Engineer: The target is a YbaK/aminoacyl-tRNA synthetase-associated domain-containing protein from unclassified Candidatus Micrarchaeota, possibly just one domain of it: MLRSKKIILITKAWRVNDMNDLKVFTEANKVQCKLLQKSSTQETLKAHEALRLLGYAVEPDQMIKALVCIPVVDGKYQTDKALLAMVSGMHRLSLEKLQKAIGYEKIVIADQKTAEKLSGYPRGGTPPIAHEAKLTVVMDEHLAKQQMLYGGGGTTEYVLEITPSEIMRTVKDIQKSDVVIAAIHE

The starting binder is a 121-residue nanobody: QVQLQESGGGVVGPGGSLRLACAFSGRLGLFSQMAWFRQTPGEERDFVAAIIYNIGATSYGDFVEGRFTITRDNAKNTVNLQMNFLKPEDTADYYCAARRPRFRSDDDVYWGQGTQVTVSS

Co-folded model of the target and the binder:
Amino acid sequence: MLRSKKIILITKAWRVNDMNDLKVFTEANKVQCKLLQKSSTQETLKAHEALRLLGYAVEPDQMIKALVCIPVVDGKYQTDKALLAMVSGMHRLSLEKLQKAIGYEKIVIADQKTAEKLSGYPRGGTPPIAHEAKLTVVMDEHLAKQQMLYGGGGTTEYVLEITPSEIMRTVKDIQKSDVVIAAIHE
Amino acid sequence: QVQLQESGGGVVGPGGSLRLACAFSGRLGLFSQMAWFRQTPGEERDFVAAIIYNIGATSYGDFVEGRFTITRDNAKNTVNLQMNFLKPEDTADYYCAARRPRFRSDDDVYWGQGTQVTVSS
């Protein structure tokens, strides 16, 4: 045990949520979504293929790739202005288009530690909603046109099934964060 | 960072009630937690109650036995502890604390200065 007995007792007792934070948020706020458990047996399968094996009618362009991005102004990271950029899993994020759409000269993709701290989720589990920090959500136009989307489910074991409109409603009305729809894929 | 200021402590007879308040400065993250702890001289701090501030989910230490209720007041940026049916063993310094969730990052815990609760005949 690397920590003192006193420290362990304090941190152990202070556990309000033993569950997936995304699940706690969506249930408490009655978000219209489903949390789907992925197959754990096929690491070589793409996420949409794993969902198809479970019987979901999912296309690859319905998969959300969510990236935490940080504006840079005068060489300083603007973490209080962080963004969650979302593009289809079939696409790559264009930082140039994102910069133009939001109005910053320079935007970078956050490193893993920073992204996890800002989103509140491990890499590979970043959902389109319910972020720890207040993030401006930037949704690619291609995603906004879909009838249903599939994104990070809060852990690598889960996928969130949710509509584009419910993402926008949740971010705007529940999280009180900004939502922007723009062409940001390459 | 977060600054915390407790208030509401005092002296009350057995079976009485007190309401503690913890005012905080700044904005908490969506899953940031606030808690109450208590401490008697020479002992470790004991967990009393916690809340995920922006969600409302709560937990309580076993000794609370339904007597205390933690709540939030967004208008005042406060977390309150309603303490009912107080016993002499509830006599302690009560501390407010805040922390960010642990998701592959170090915990930052911020403590207030404490407020004394004395339950005496």

What does the site look like?

Analyst: The target's helices offer nonpolar surface at I10, W14, V24, F25 and A28, and charges including D21, E116 and K117. Its loops add M19, G120 to P122, and A130 to E132. Numbering runs sequentially along each chain, with no antibody scheme. Every structure and binding effect here is predicted, and none is measured. The starting nanobody has no reliable placement on the target.

Engineer: The first trial pairs S32A in CDR1 with A57I in CDR2. Would dropping it mean missing a better binder?

Analyst: Neither old residue has contacts I can assign. And no, it is predicted to bind about the same. Its placement is still uncertain, so the starting sequence remains the working design.

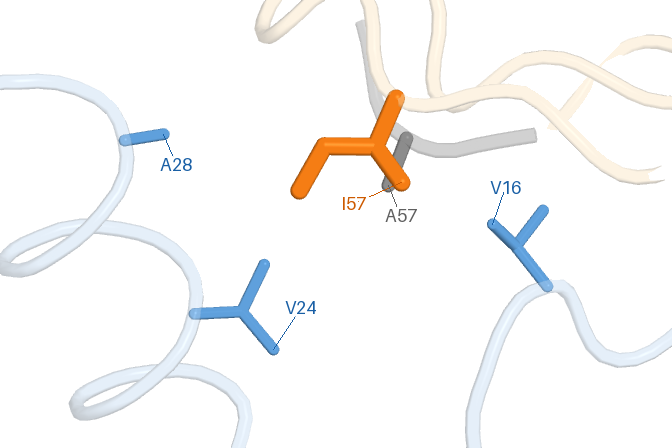
Binder change A57I with target V16, V24 and A28, showing the old side chain in gray, the new one in orange and target residues in blue. Only one of the repeated predictions is pictured each time, with dashes for its possible hydrogen bonds; only those that persist from model to model count as bonds in the text.

Engineer: Any binding penalty from G29N in CDR1 together with A57L?

Analyst: Again the old contacts are unknown. Yes, a penalty is predicted, so neither is kept. No dependable pose emerges to explain it or to separate the two changes.

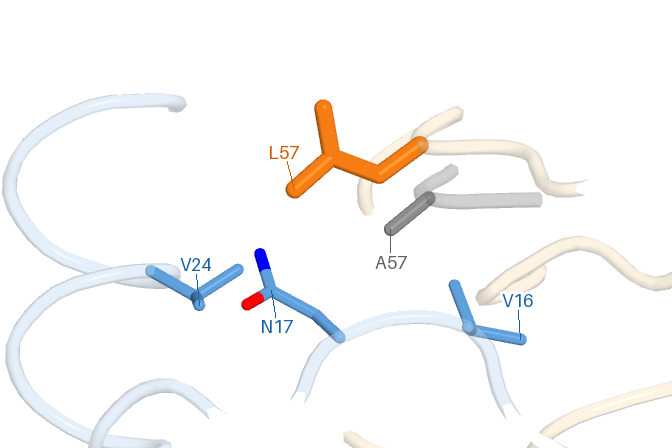
Binder change A57L with target V16, N17 and V24.

Engineer: State whether A57I with R104Y, in CDR3, is favourable or unfavourable for binding.

Analyst: Binder A57 and R104 have no known partners. The pair is predicted to be favourable, and both enter the working design. A pose now emerges, with binder I57 against target V16 and binder Y104 just grazing target E116. Isoleucine plausibly supplies nonpolar contact beyond alanine's reach. But A57I brought no gain alongside S32A, and neither change is tested alone, so the credit belongs to the pair.

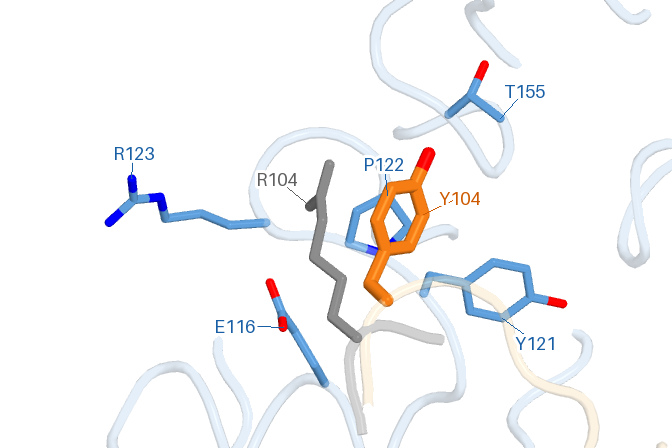
Binder change R104Y with target E116, Y121, P122, R123 and T155.

Engineer: Is I52S, in CDR2, tolerated without loss of affinity?

Analyst: Binder I52 also rests on target V16. No, predicted affinity is lost, and I52 stays. The variant cannot be placed reliably, probably because a small polar serine gives up hydrophobic contact that helps hold this pose.

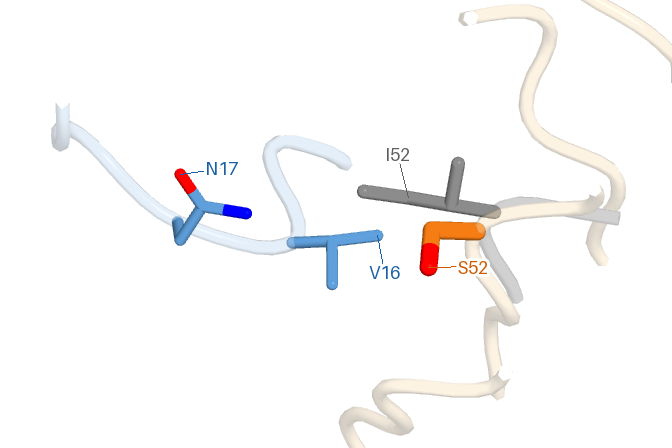
Binder change I52S with target V16 and N17.

Engineer: Tag the variant carrying R27S in CDR1 and I55F in CDR2: better, worse or tie.

Analyst: Binder R27 has no consistent partner, while I55 touches target V24. The prediction is better, and both carry forward. Binder S27 likewise finds no partner, but F55 spans target V24, F25 and A28. The pose moves, taking binder I52, I57 and S59 off target V16. Binder R102 gains a salt bridge to target D21, binder D108 gains one to target K117, and binder F103 leans on that same lysine. A broad aromatic ring likely suits the nonpolar helix face, though its effect isn't separated from that of R27S.

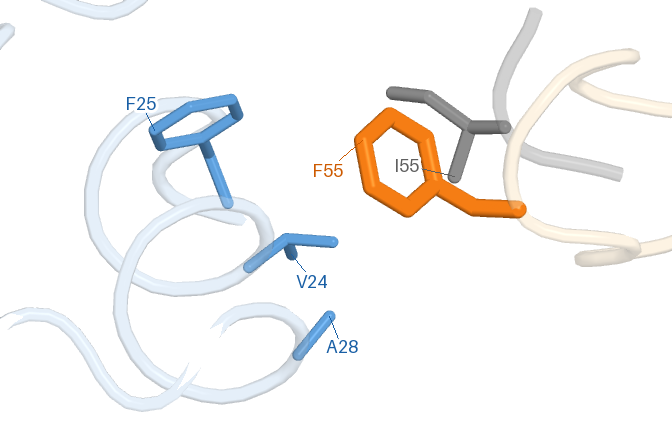
Binder change I55F with target V24, F25 and A28.

Engineer: Next is R100S, in CDR3. Would leaving it off the panel mean missing a better binder?

Analyst: Binder R100 lies against target K117 and E132. Yes, keep it; it is predicted to bind better and joins the working design. The serine retains only the contact with target E132. Binder R102 trades its bridge to target D21 for contact with target G120, and binder F103 leaves target K117 and G120. Those losses don't explain a gain. Removing a bulky positive side chain beside the target's lysine may relieve crowding or repulsion.

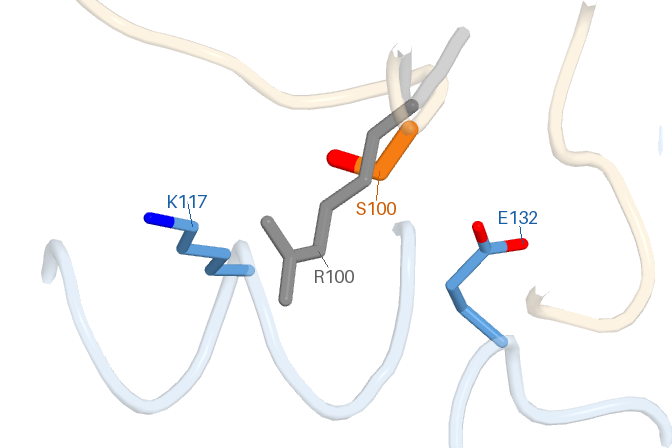
Binder change R100S with target K117 and E132.

Engineer: Any binding penalty from F31S with S32I, both in CDR1?

Analyst: Binder F31 sits against target D21, F25 and A130. Its backbone hydrogen-bonds to target E132, as does binder S32. Yes, the predicted penalty is large, and the pair is discarded. No trustworthy pose remains. Losing the ring could empty a packing site, and isoleucine could crowd the target's glutamate, but this trial cannot tell those apart.

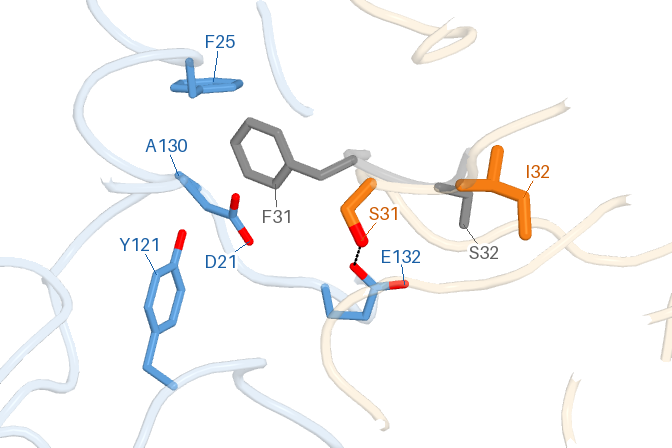
Binder changes F31S and S32I with target D21, F25, Y121, A130 and E132.

Engineer: Is S32A with F103K, in CDR3, favourable or unfavourable?

Analyst: Binder S32 has that hydrogen bond to target E132, and binder F103 currently touches target T11. Favourable, by prediction, so the working design takes both. Binder A32 only brushes target E132, while binder K103 forms a salt bridge with target D21.

The nanobody resettles, adding packing of its F31 on target E132, its I52 on target M19 and its P101 on target K117. Hydrogen bonds from binder L30's backbone to target E132 and from binder Q33 to target W14 drop away, as does binder R102's contact with target G120. Charge pairing is a plausible source of the gain, although F103K is never tested alone.

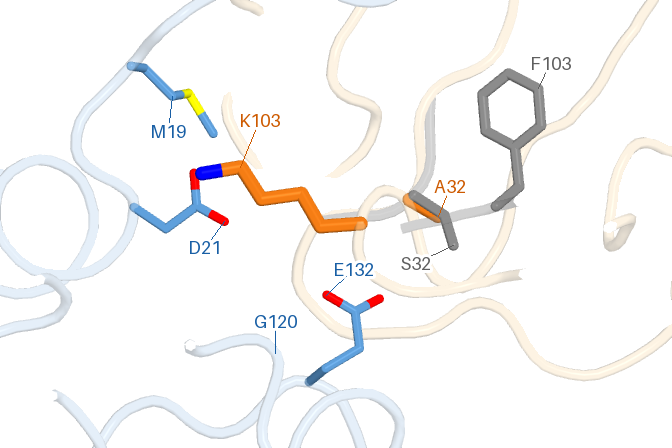
Binder changes F103K and S32A with target M19, D21, G120 and E132, the old binder laid onto the new pose.

Engineer: Are Q33E in CDR1 and R99G in CDR3 tolerated together without loss of affinity?

Analyst: Both old side chains lie against target W14. No, modelled affinity falls, and neither is adopted. Binder E33 hardly reaches the tryptophan, and G99 has no lasting contact. In the altered pose, binder P101 moves from target K117 and E132 to W14, and binder Y104 leaves target G120. New hydrogen bonds link binder S100 to target E132 and binder K103 to the backbone of target G120. They apparently fail to make up for the packing that glutamine and arginine gave the large ring.

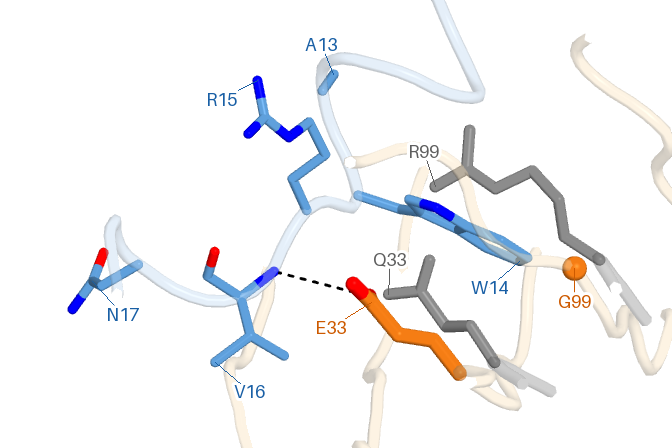
Binder changes R99G and Q33E with target A13, W14, R15, V16 and N17.

Engineer: Tag R102I, in CDR3: better, worse or tie.

Analyst: In the working design, binder R102 is once more salt-bridged to target D21. The prediction is far worse, so arginine stays. The isoleucine lies on target K117 instead, and the pose moves. Binder Q33 and I52 reach target V16, with Q33 also hydrogen-bonding to target W14. Binder P101 loses target K117, and binder Y104 loses target E116 and G120. The arginine's charge pair probably helps position the whole loop.

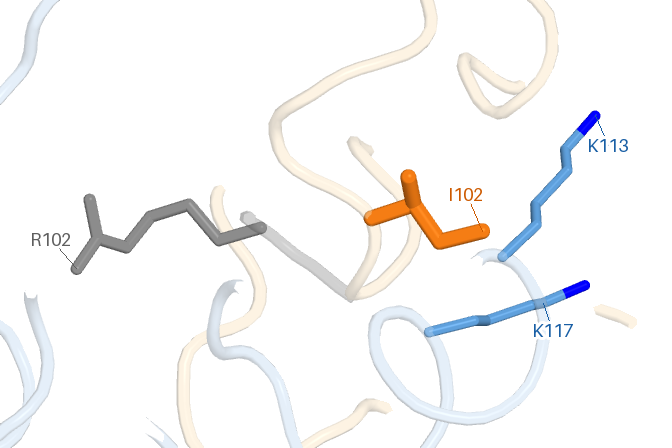
Binder change R102I with target K113 and K117, the old binder laid onto the new pose.

Engineer: Suppose I drop R99G with Y104T from the panel. Would I miss a better binder?

Analyst: Binder R99 rests on target W14, and binder Y104 by now spreads across target E116, K117, G120, Y121 and P122. No, drop it; predicted binding declines sharply. Binder G99 scarcely meets the tryptophan, and T104 holds no stable contact. As the pose adjusts, binder P101 again swaps target K117 and E132 for W14, binder K103 engages target G120, and binder I57 leaves target V24. Threonine is probably too short to replace the tyrosine ring. The milder loss in the other R99G trial fits that reading without proving it.

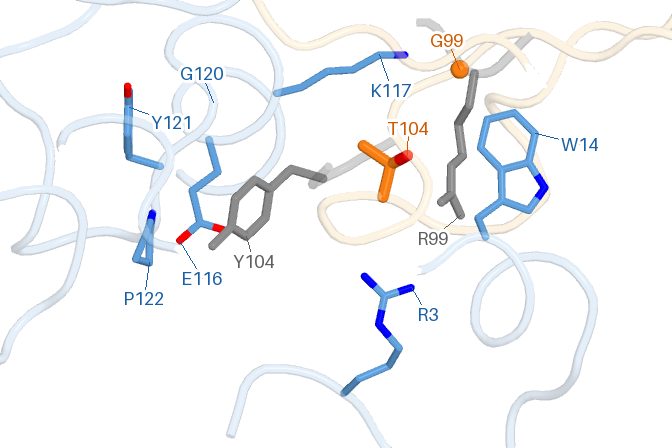
Binder changes Y104T and R99G with target W14, E116, K117, G120, Y121 and P122.

Engineer: Any binding penalty from F31G alone?

Analyst: Binder F31 contacts target D21, F25, A130 and E132, with a backbone hydrogen bond to that glutamate. Yes, a large penalty is predicted, and F31 is retained. The variant has no credible placement. Glycine can still make backbone hydrogen bonds, so the likely cause is the missing ring, perhaps with added loop flexibility. That also fits the earlier trial with serine here.

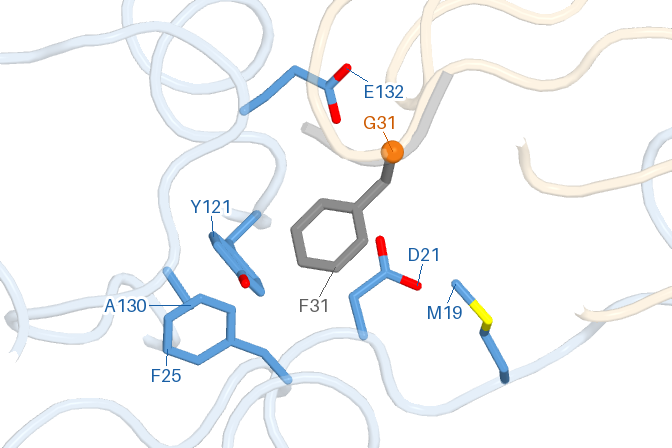
Binder change F31G with target M19, D21, F25, Y121, A130 and E132, the variant laid onto the earlier design's pose.

Engineer: State whether D108Y, in CDR3, is favourable or unfavourable.

Analyst: Binder D108 forms a salt bridge with target K117. The change is predicted to be strongly unfavourable and is left out. The pose becomes uncertain. Tyrosine adds bulk and removes the negative charge, and either could disrupt the fit against the lysine.

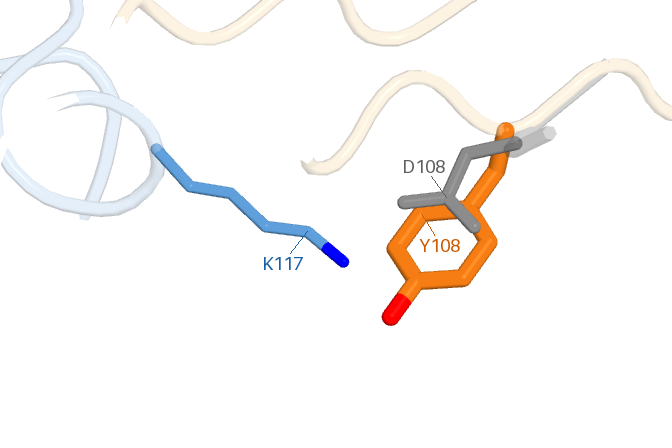
Binder change D108Y with target K117, the variant laid onto the earlier design's pose.

Engineer: Is F31N with K103H tolerated without loss of affinity?

Analyst: Binder F31 occupies its patch around target F25 and E132, and binder K103 pairs with target D21. No, much of the predicted affinity is lost, so the working design stands. There is no reliable pose to inspect. Asparagine is smaller and more polar than phenylalanine, while histidine is shorter than lysine and mostly uncharged. Either could contribute, though F31G suggests that losing the ring may be enough.

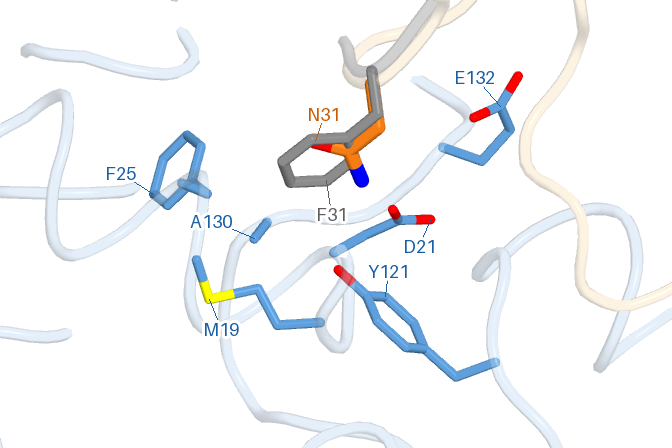
Binder change F31N with target M19, D21, F25, Y121, A130 and E132.

Engineer: Tag R102W: better, worse or tie.

Analyst: Binder R102 still bridges to target D21. The computed result is far worse, and the change is set aside. Tryptophan settles on target G120, Y121 and P122 in a shifted pose. Binder Q33 and I52 meet target V16, I52 gives up target M19, and binder S100 hydrogen-bonds to target E132. As with isoleucine, new nonpolar contact seems a poor exchange for the salt bridge.

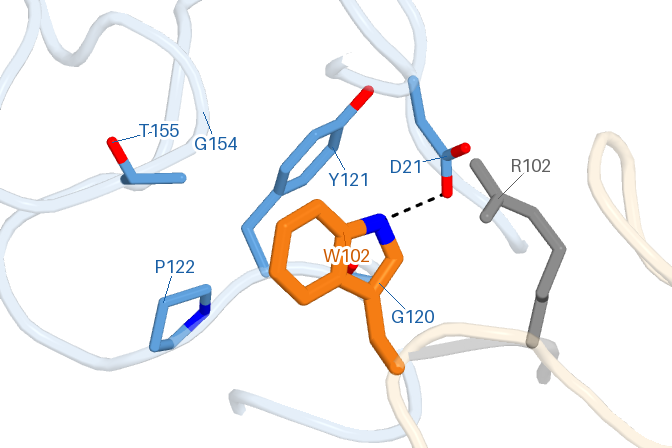
Binder change R102W with target D21, G120, Y121 and P122, the old binder laid onto the new pose.

Engineer: Which design is best overall?

Analyst: The one carrying R27S, S32A, I55F, A57I, R100S, F103K and R104Y. It is predicted to bind far better than the start, with a confidently modelled interface.

Its sequence is: QVQLQESGGGVVGPGGSLRLACAFSGSLGLFAQMAWFRQTPGEERDFVAAIIYNFGITSYGDFVEGRFTITRDNAKNTVNLQMNFLKPEDTADYYCAARSPRKYSDDDVYWGQGTQVTVSS

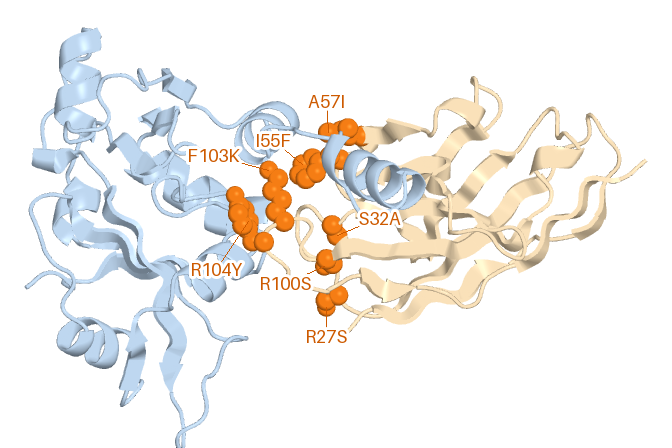
The whole final complex, with the target pale blue, the binder pale orange and side chains that differ from the start as orange spheres.

Engineer: What does this target want from a binder?

Analyst: The predictions favour aromatic rings on its packing surfaces: binder F31 near target F25 and A130, binder F55 on target V24, F25 and A28, and binder Y104 across target E116, K117 and G120 to P122. Of these, only F31 is tested alone. They also favour complementary charges, with binder R102 and K103 facing target D21, and binder D108 facing target K117. Positive charge needs the right location, since serine is preferred to arginine at binder position 100, near that lysine.

Around these, binder Q33, A35, F37, A97 and R99 enclose target W14, while binder I52 and I57 cover target M19 and V24 respectively. Binder L30 lies on target F25 and A130 to E132, and the final model does show its backbone hydrogen bond to E132. The framework contributes untested contacts from binder F37 to target I10 and from binder E44 to target K6.

The predictions argue against small or polar replacements for binder F31 and I52, and against trading the salt bridges at R102 or D108 for uncharged bulk. With less certainty, because those changes come in pairs, they also discourage shortening binder Y104 or thinning the packing around target W14.